Researcher: The target is the RWD domain of the mouse E3 ubiquitin-protein ligase RNF25. Its site is a largely helical surface mixing acidic and hydrophobic side chains.

Target sequence: SEVEVLESIYLDELQVMKGNGRSPWEIFITLHPATAEVQDSQFVCFTLVLRIPVQYPHEVPQISIRNPRGLSDEQIHKISQALGHVAKEGLGTAMLYELIEKGKEILTDN

Starting minibinder, 83 residues: PSPAERARLQRAVVRAHVGGLRAALPLAGDLRSLRRALDEQKRRFVRFLIGSDFTAPEARRQDAEYQAEERRLAREYRRRLAQ

Computed backbone of the complex, before any changes:
């Protein structure tokens, strides 16, 4: 249900794939800055990969960043830390929308 | 529930959440507060959809309708705050 809602919101931008027995679902979405005025710099982006464990939402998803563009290693590390924090705060609840939107927010604020 | 009943429910859900948006936006005193109110109300709407049994096409239609109303209201209140 949560994944279906996310597919409806993000459409083609979000890909859902089958994972393995420990993480049966994987979500891929490439994130850009959220504001239209900032979007004229389209070369700042990354792909958020969320591996959703069987015990989700009582276990946080594994969070990976792939194909970063326009971001330093330090910025990538800070994004990973921020997303990890959001996931921990959301433990026990549906948190995937929050994670995606936080990633977009960080890109917009930089 | 019949398809017609589900369609009526979907419209009612959107109207209720747009109502919450209409109630919250006038309380924003600046653009930052307006952005926060818009984000908070969208979060409530998305959480409701996640907790429901709507199908993906149903959720898409509801989200599209909500976004249309949200964009219209956000433009109106941004203009008011700019004055």
């Amino acid at each position: 249900s949560e994944v279906e809602v996310l597919e409806s919101i993000y459409l083609d931008e979000l890909q859902v794939m089958k994972g393995n027995g420990r993480s049966p679902w994987e979500i891929f979405i490439t994130l850009h800055p959220a504001t239209a005025e900032v979007q004229d710099s389209q070369f700042v982006c990354f792909t958020l990969v969320l591996r959703i464990p069987v015990q989700y939402p009582h276990e946080v998803p594994q969070i990976s960043i792939r194909n970063p563009r326009g971001l330093s290693d330090e910025q990538i590390h800070k994004i990973s830390q921020a997303l990890g924090h959001v996931a921990k705060e959301g433990l026990g609840t549906a948190m995937l929308y929050e994670l995606i939107e936080k990633g977009k927010e960080i890109l917009t604020d930089n | 529930p019949s398809p017609a009943e589900r369609a009526r429910l979907q419209r009612a859900v959107v109207r209720a959440h747009v109502g919450g948006l209409r109630a919250a936006l006038p309380l924003a005193g600046d653009l930052r507060s307006l952005r926060r109110a818009l984000d908070e109300q969208k979060r409530r709407f998305v959480r409701f959809l996640i907790g429901s049994d709507f199908t993906a096409p149903e959720a898409r239609r509801q989200d599209a309708e909500y976004q249309a109303e949200e964009r219209r209201l956000a433009r109106e209140y941004r203009r008011r705050l700019a004055q």

Modeller: All structures and binding effects here are computed predictions, not measurements. The starting binder has no reliable placement on the target, so its contacts are unknown. Each design is compared with the best so far, the parent.

Researcher: Would Arg47→Gln, in binder helix 2, disrupt binding?

Modeller: No, predicted binding looks undisturbed. That charge seems dispensable here, and the parent stays.

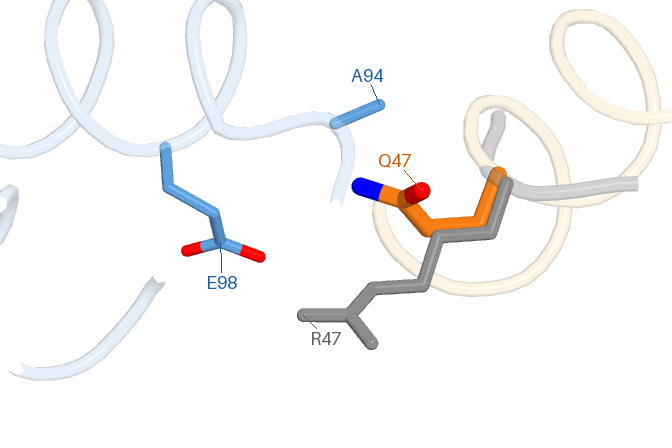
Arg47→Gln with target Ala94 and Glu98, showing the old side chain in gray, the new in orange and target residues in blue. Only one of the repeated predictions is pictured each time, with dashes for its possible hydrogen bonds; a bond that most other predictions lack is treated as absent in the text.

Researcher: How does Arg60→Ala, in helix 3, compare with the parent?

Modeller: Its predicted affinity matches closely. The placement remains uncertain, and arginine is kept.

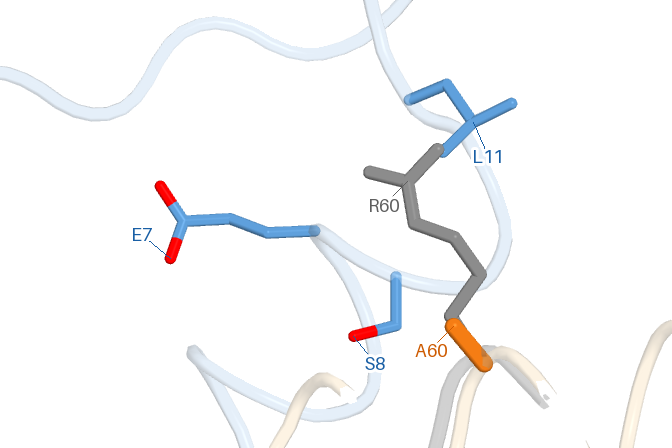
Arg60→Ala with target Glu7, Ser8 and Leu11.

Researcher: Would Leu49→Trp + Ile50→Thr, in helix 2, make a stronger or weaker binder?

Modeller: Weaker, by prediction. Either tryptophan's bulk or threonine's smaller, polar side chain could be responsible.

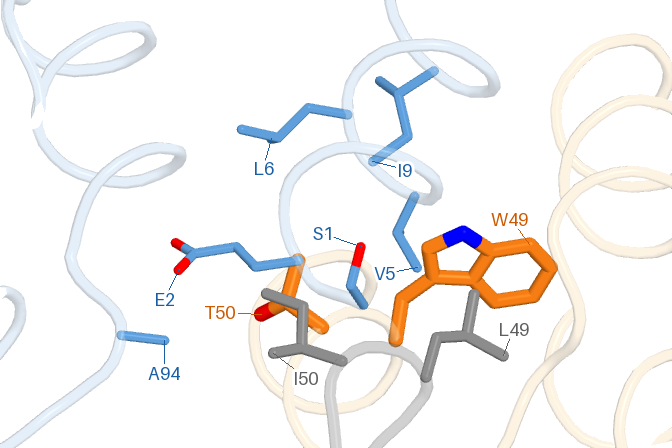
Leu49→Trp + Ile50→Thr with target Glu2, Val5 and Ile9.

Researcher: Does Val46→Tyr + Leu49→Phe + Ile50→Lys, along that helix, damage the interface?

Modeller: Yes, predicted binding likely suffers. Aromatic rings and a charge replace aliphatic side chains, but their effects cannot be separated.

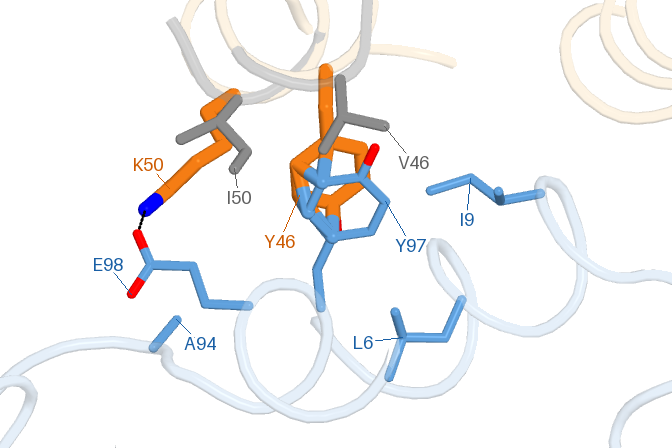
Val46→Tyr + Ile50→Lys with target Ile9, Tyr97 and Glu98, the old binder overlaid on the new pose.

Researcher: Would Arg35→His, earlier in helix 2, disrupt binding?

Modeller: No, modelled binding looks unchanged, suggesting this parent does not need a long, positive side chain there. The replacement is not kept.

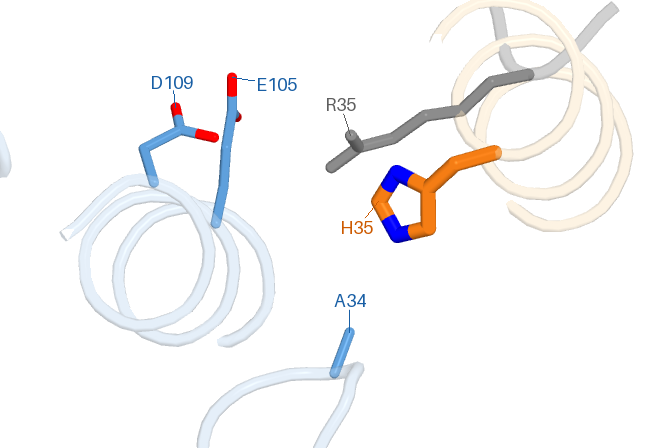
Arg35→His with target Ala34, Glu105 and Asp109.

Researcher: How does Ile50→Leu alone compare?

Modeller: It falls short of the parent in predicted affinity. These side chains share size and hydrophobicity, so isoleucine's branching near the backbone may matter, though no dependable pose shows how.

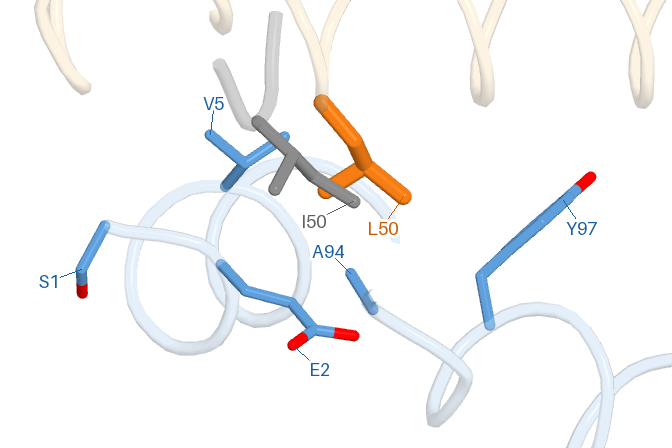
Ile50→Leu with target Glu2, Val5 and Tyr97.

Researcher: Is Arg47→Lys + Arg60→Trp, spanning helices 2 and 3, stronger or weaker?

Modeller: Weaker, as computed. Lysine preserves the charge while tryptophan changes much more, but neither is isolated.

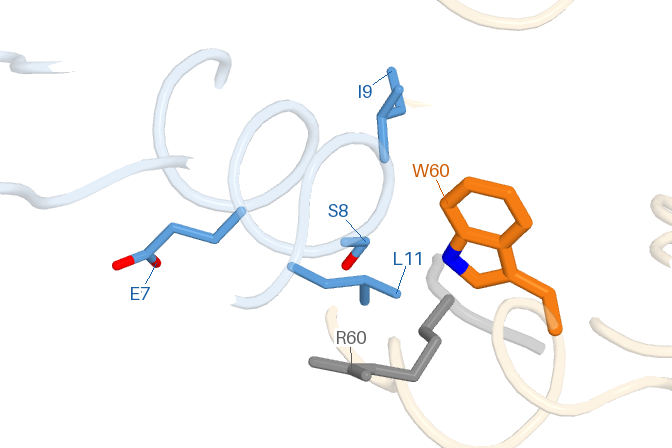
Arg60→Trp with target Glu7, Ser8, Ile9 and Leu11.

Researcher: Does Val46→Tyr + Ile50→Arg harm the interface?

Modeller: Yes, binding is expected to suffer. Contacts remain unknown, but every design replacing Ile50 has fared worse, suggesting a preference for its hydrophobic shape.

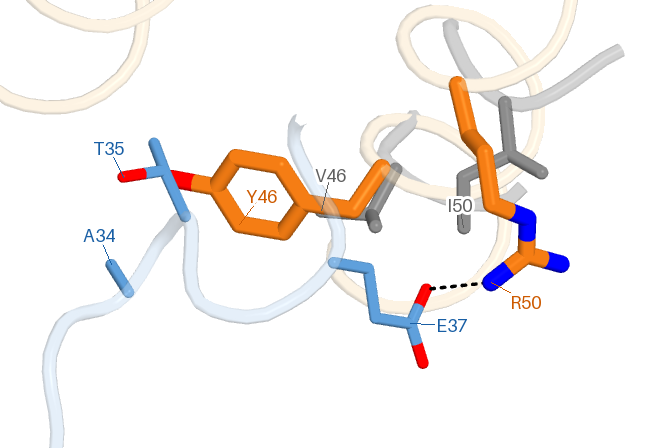
Val46→Tyr + Ile50→Arg with target Ala34, Thr35 and Glu37, the old binder overlaid on the new pose.

Researcher: Would Val46→Ile + Ala56→Thr + Ala59→Trp, across helices 2 and 3, disrupt binding?

Modeller: Yes, predicted binding weakens. Each replacement adds bulk, so crowding is possible, but no trustworthy pose locates it.

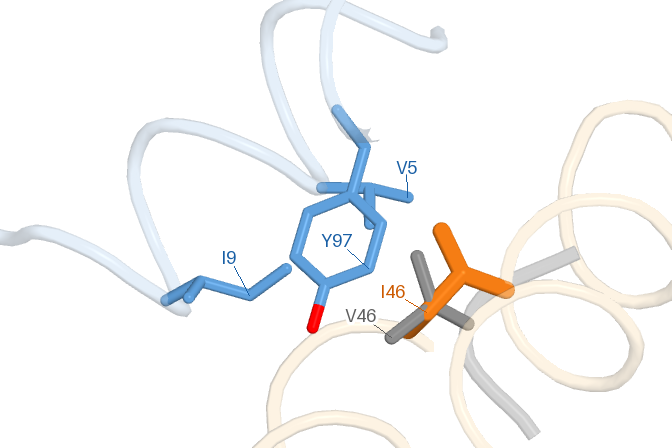
Val46→Ile with target Val5, Ile9 and Tyr97.

Researcher: How does Ala59→Leu, in helix 3, compare with the parent, still our starting sequence?

Modeller: It outperforms it in predicted affinity and becomes the parent. A credible pose emerges, with Leu59 against target Val5. Leucine plausibly reaches a hydrophobic surface that alanine is too short to cover.

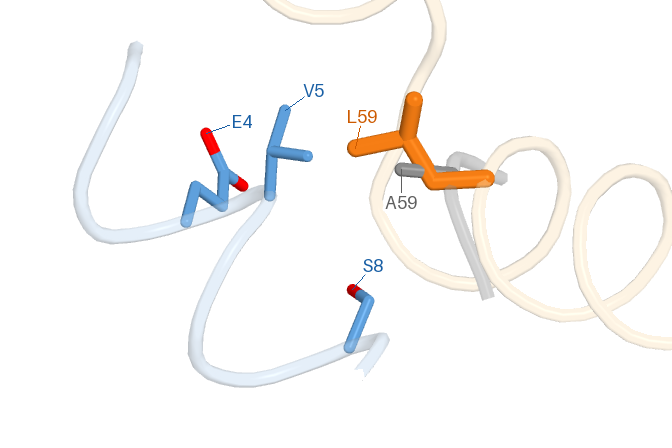
Ala59→Leu with target Glu4, Val5 and Ser8.

Researcher: Neighbouring Arg60 now rests against target Ser8. Is Arg60→Leu stronger or weaker?

Modeller: Far weaker, by prediction, and the placement becomes uncertain again. Leucine may suit this polar spot poorly. Alanine's earlier tolerance came in a binder with no settled pose to lose.

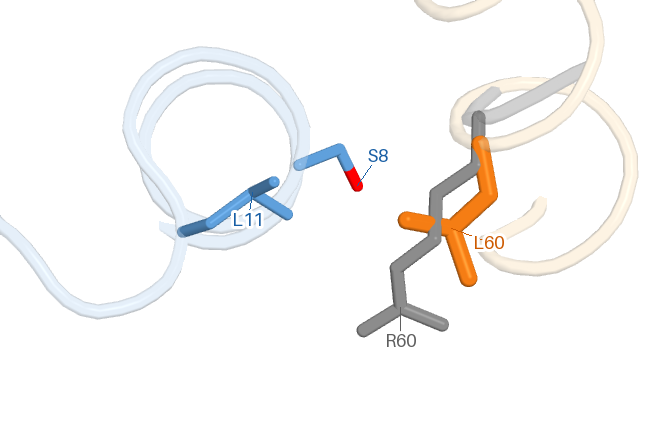
Arg60→Leu with target Ser8 and Leu11.

Researcher: Does Arg35→Lys + Ala56→Arg damage the interface? Arg35 forms a salt bridge with target Asp109, while Ala56 grazes target Glu4 and Ser8.

Modeller: No, predicted binding likely holds, and the parent stays. Arg56 lies against target Glu4 and forms salt bridges with it and Glu7, while binder Asp63 meets target Ile9. However, Lys35 only brushes target Ala34 and Thr35, and binder Arg43 leaves target Tyr97. Gains and losses may cancel.

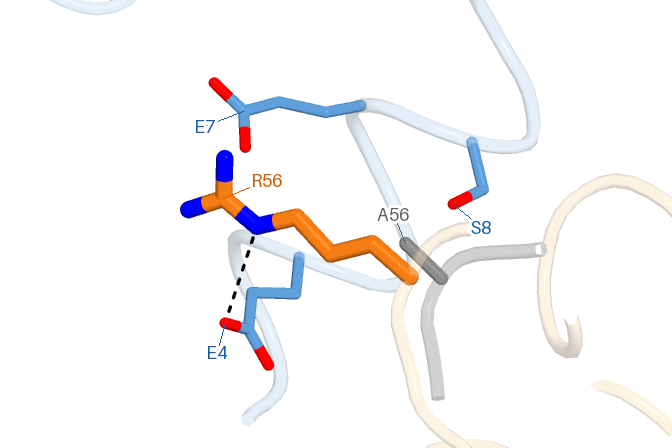
Ala56→Arg with target Glu4, Glu7 and Ser8.

Researcher: Would His17→Asn + Asp39→Ser + Asp63→Ala, in helices 1, 2 and 3 respectively, disrupt binding? His17 and Asp39 lack lasting target contacts, and Asp63 skims target Ser8 and Ile9.

Modeller: No, it greatly enhances predicted binding and becomes the parent. Ala63 settles against target Ser8, while Asn17 and Ser39 stay unengaged. Binder Lys42 meets target Ile9, Arg60 gains a backbone hydrogen bond to target Ser8, and Gln67 hydrogen-bonds to target Ile9's backbone. A smaller residue at 63 may allow a closer approach, and shedding negative charges may suit this acidic site, but the credit cannot be divided.

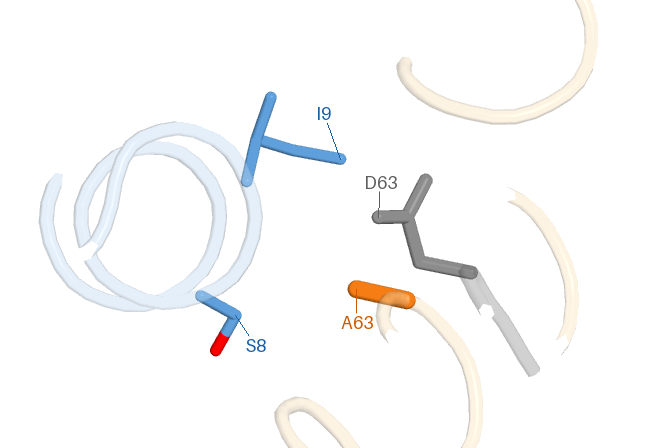
Asp63→Ala with target Ser8 and Ile9.

Researcher: How does Arg35→Ile + Arg43→His + Arg78→Phe compare? Arg35 now grazes target Ala34 and Thr35. Arg43, in helix 2, lies against target Glu98 in a salt bridge, while Arg78, in helix 3, has no regular target partner.

Modeller: It falls far short in predicted affinity, with no reliable pose left. Losing the Glu98 pairing is a plausible cause, although removing three positive charges could matter more broadly.

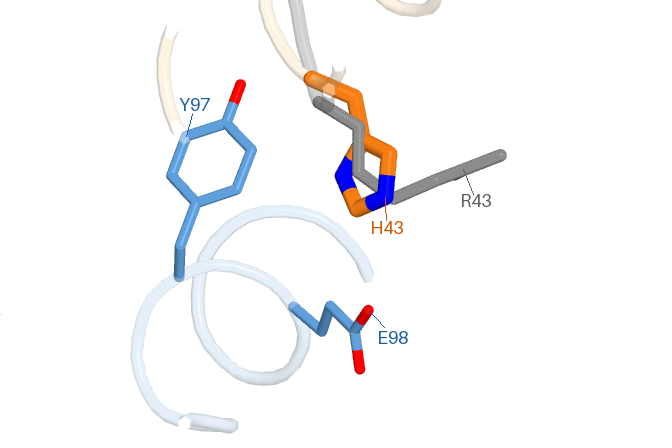
Arg43→His with target Tyr97 and Glu98.

Researcher: Is Leu9→Glu + Leu34→Val, in binder helices 1 and 2, stronger or weaker? Neither leucine consistently touches the target.

Modeller: Stronger, as modelled, and it becomes the parent. Neither new residue engages the target, although binder Arg60 now leans on target Leu11. The contacts do not explain how these replacements help.

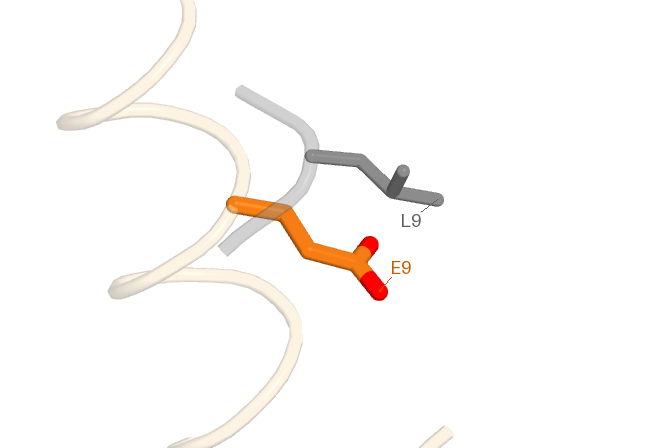
Binder Leu9→Glu, with no target residue near enough to draw.

Researcher: Does Arg36→Asp + Lys42→His + Glu76→Arg damage the interface? Lys42, in helix 2, lies against target Ile9 and Tyr97. Arg36 in that helix and Glu76 in helix 3 lack persistent target contacts.

Modeller: Yes, predicted binding likely suffers badly. His42 still touches target Tyr97 and hydrogen-bonds to it, but loses Ile9. Binder Arg60 loses its hydrogen bond to target Ser8 and its Leu11 contact, and Gln67 no longer packs against target Ile9. Binder Arg32 and Arg35 gain salt bridges to target Asp109, with Arg35 also meeting Thr108. These gains apparently cannot replace the grip around Ile9, though histidine may not be solely responsible.

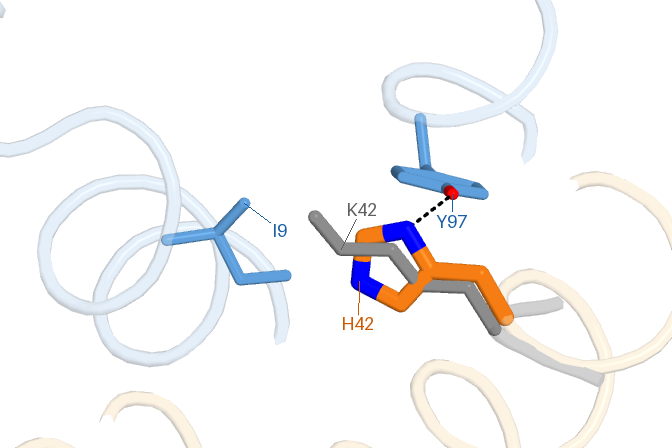
Lys42→His with target Ile9 and Tyr97.

Researcher: Would Leu27→Gly, at a binder loop position without lasting target contact, disrupt binding?

Modeller: No, predicted binding looks undisturbed, and the parent stays. Gly27 is also unengaged. Binder Arg35 meets target Thr35 and pairs with Glu37, while Arg60 shifts its packing from target Leu11 to Ser8, apparently with little net effect.

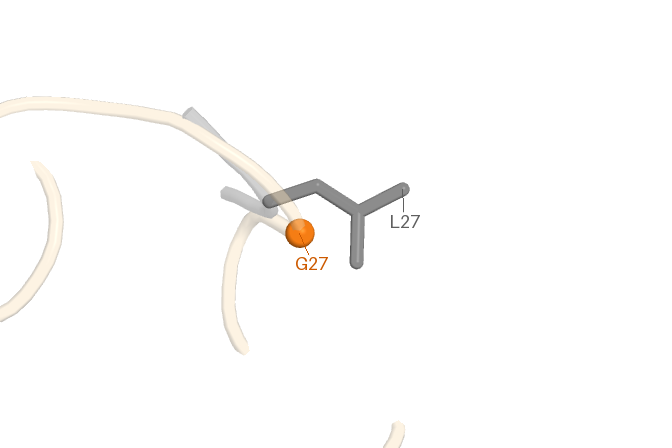
Leu27→Gly, with no target residue near enough to draw.

Researcher: Which design is best overall?

Modeller: The one carrying Leu9→Glu + His17→Asn + Leu34→Val + Asp39→Ser + Ala59→Leu + Asp63→Ala. It is predicted to bind far better than the start, with a confidently modelled interface.

Final sequence: PSPAERAREQRAVVRANVGGLRAALPLAGDLRSVRRALSEQKRRFVRFLIGSDFTAPELRRQAAEYQAEERRLAREYRRRLAQ

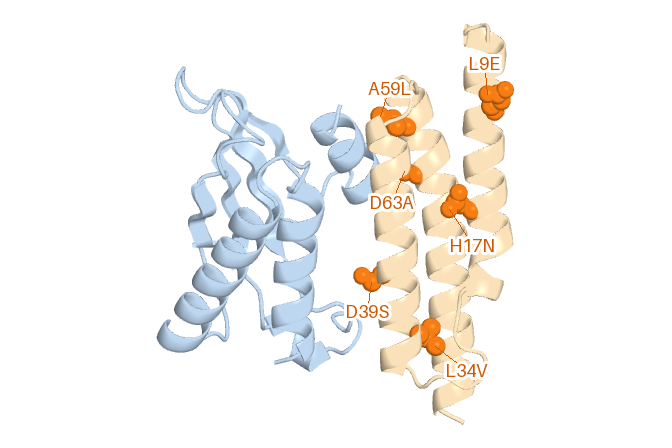
The final complex, with the target pale blue, the binder pale orange and side chains differing from the start as orange spheres.

Researcher: What does this target want from a binder?

Modeller: The predictions favor aliphatic side chains around target Val5: binder Leu49, Ile50 and Leu59. Binder Val46 and the long chain of Lys42 cover target Ile9 and Tyr97, while positive Arg43 lies against Tyr97 and pairs with Glu98. On helix 3, they favor small, neutral Ala63 against target Ser8, with Arg60 and Gln67 providing hydrogen bonds to target Ser8 and Ile9.

Single replacements support Ile50, Leu59 and Arg60 most directly, and argue against leucine at 50 or 60. Combined replacements caution, less specifically, against aromatics at 46, 49 or 59, histidine at 42 or 43, and aspartate at 63. Extra salt bridges bring no predicted advantage when the central contacts loosen.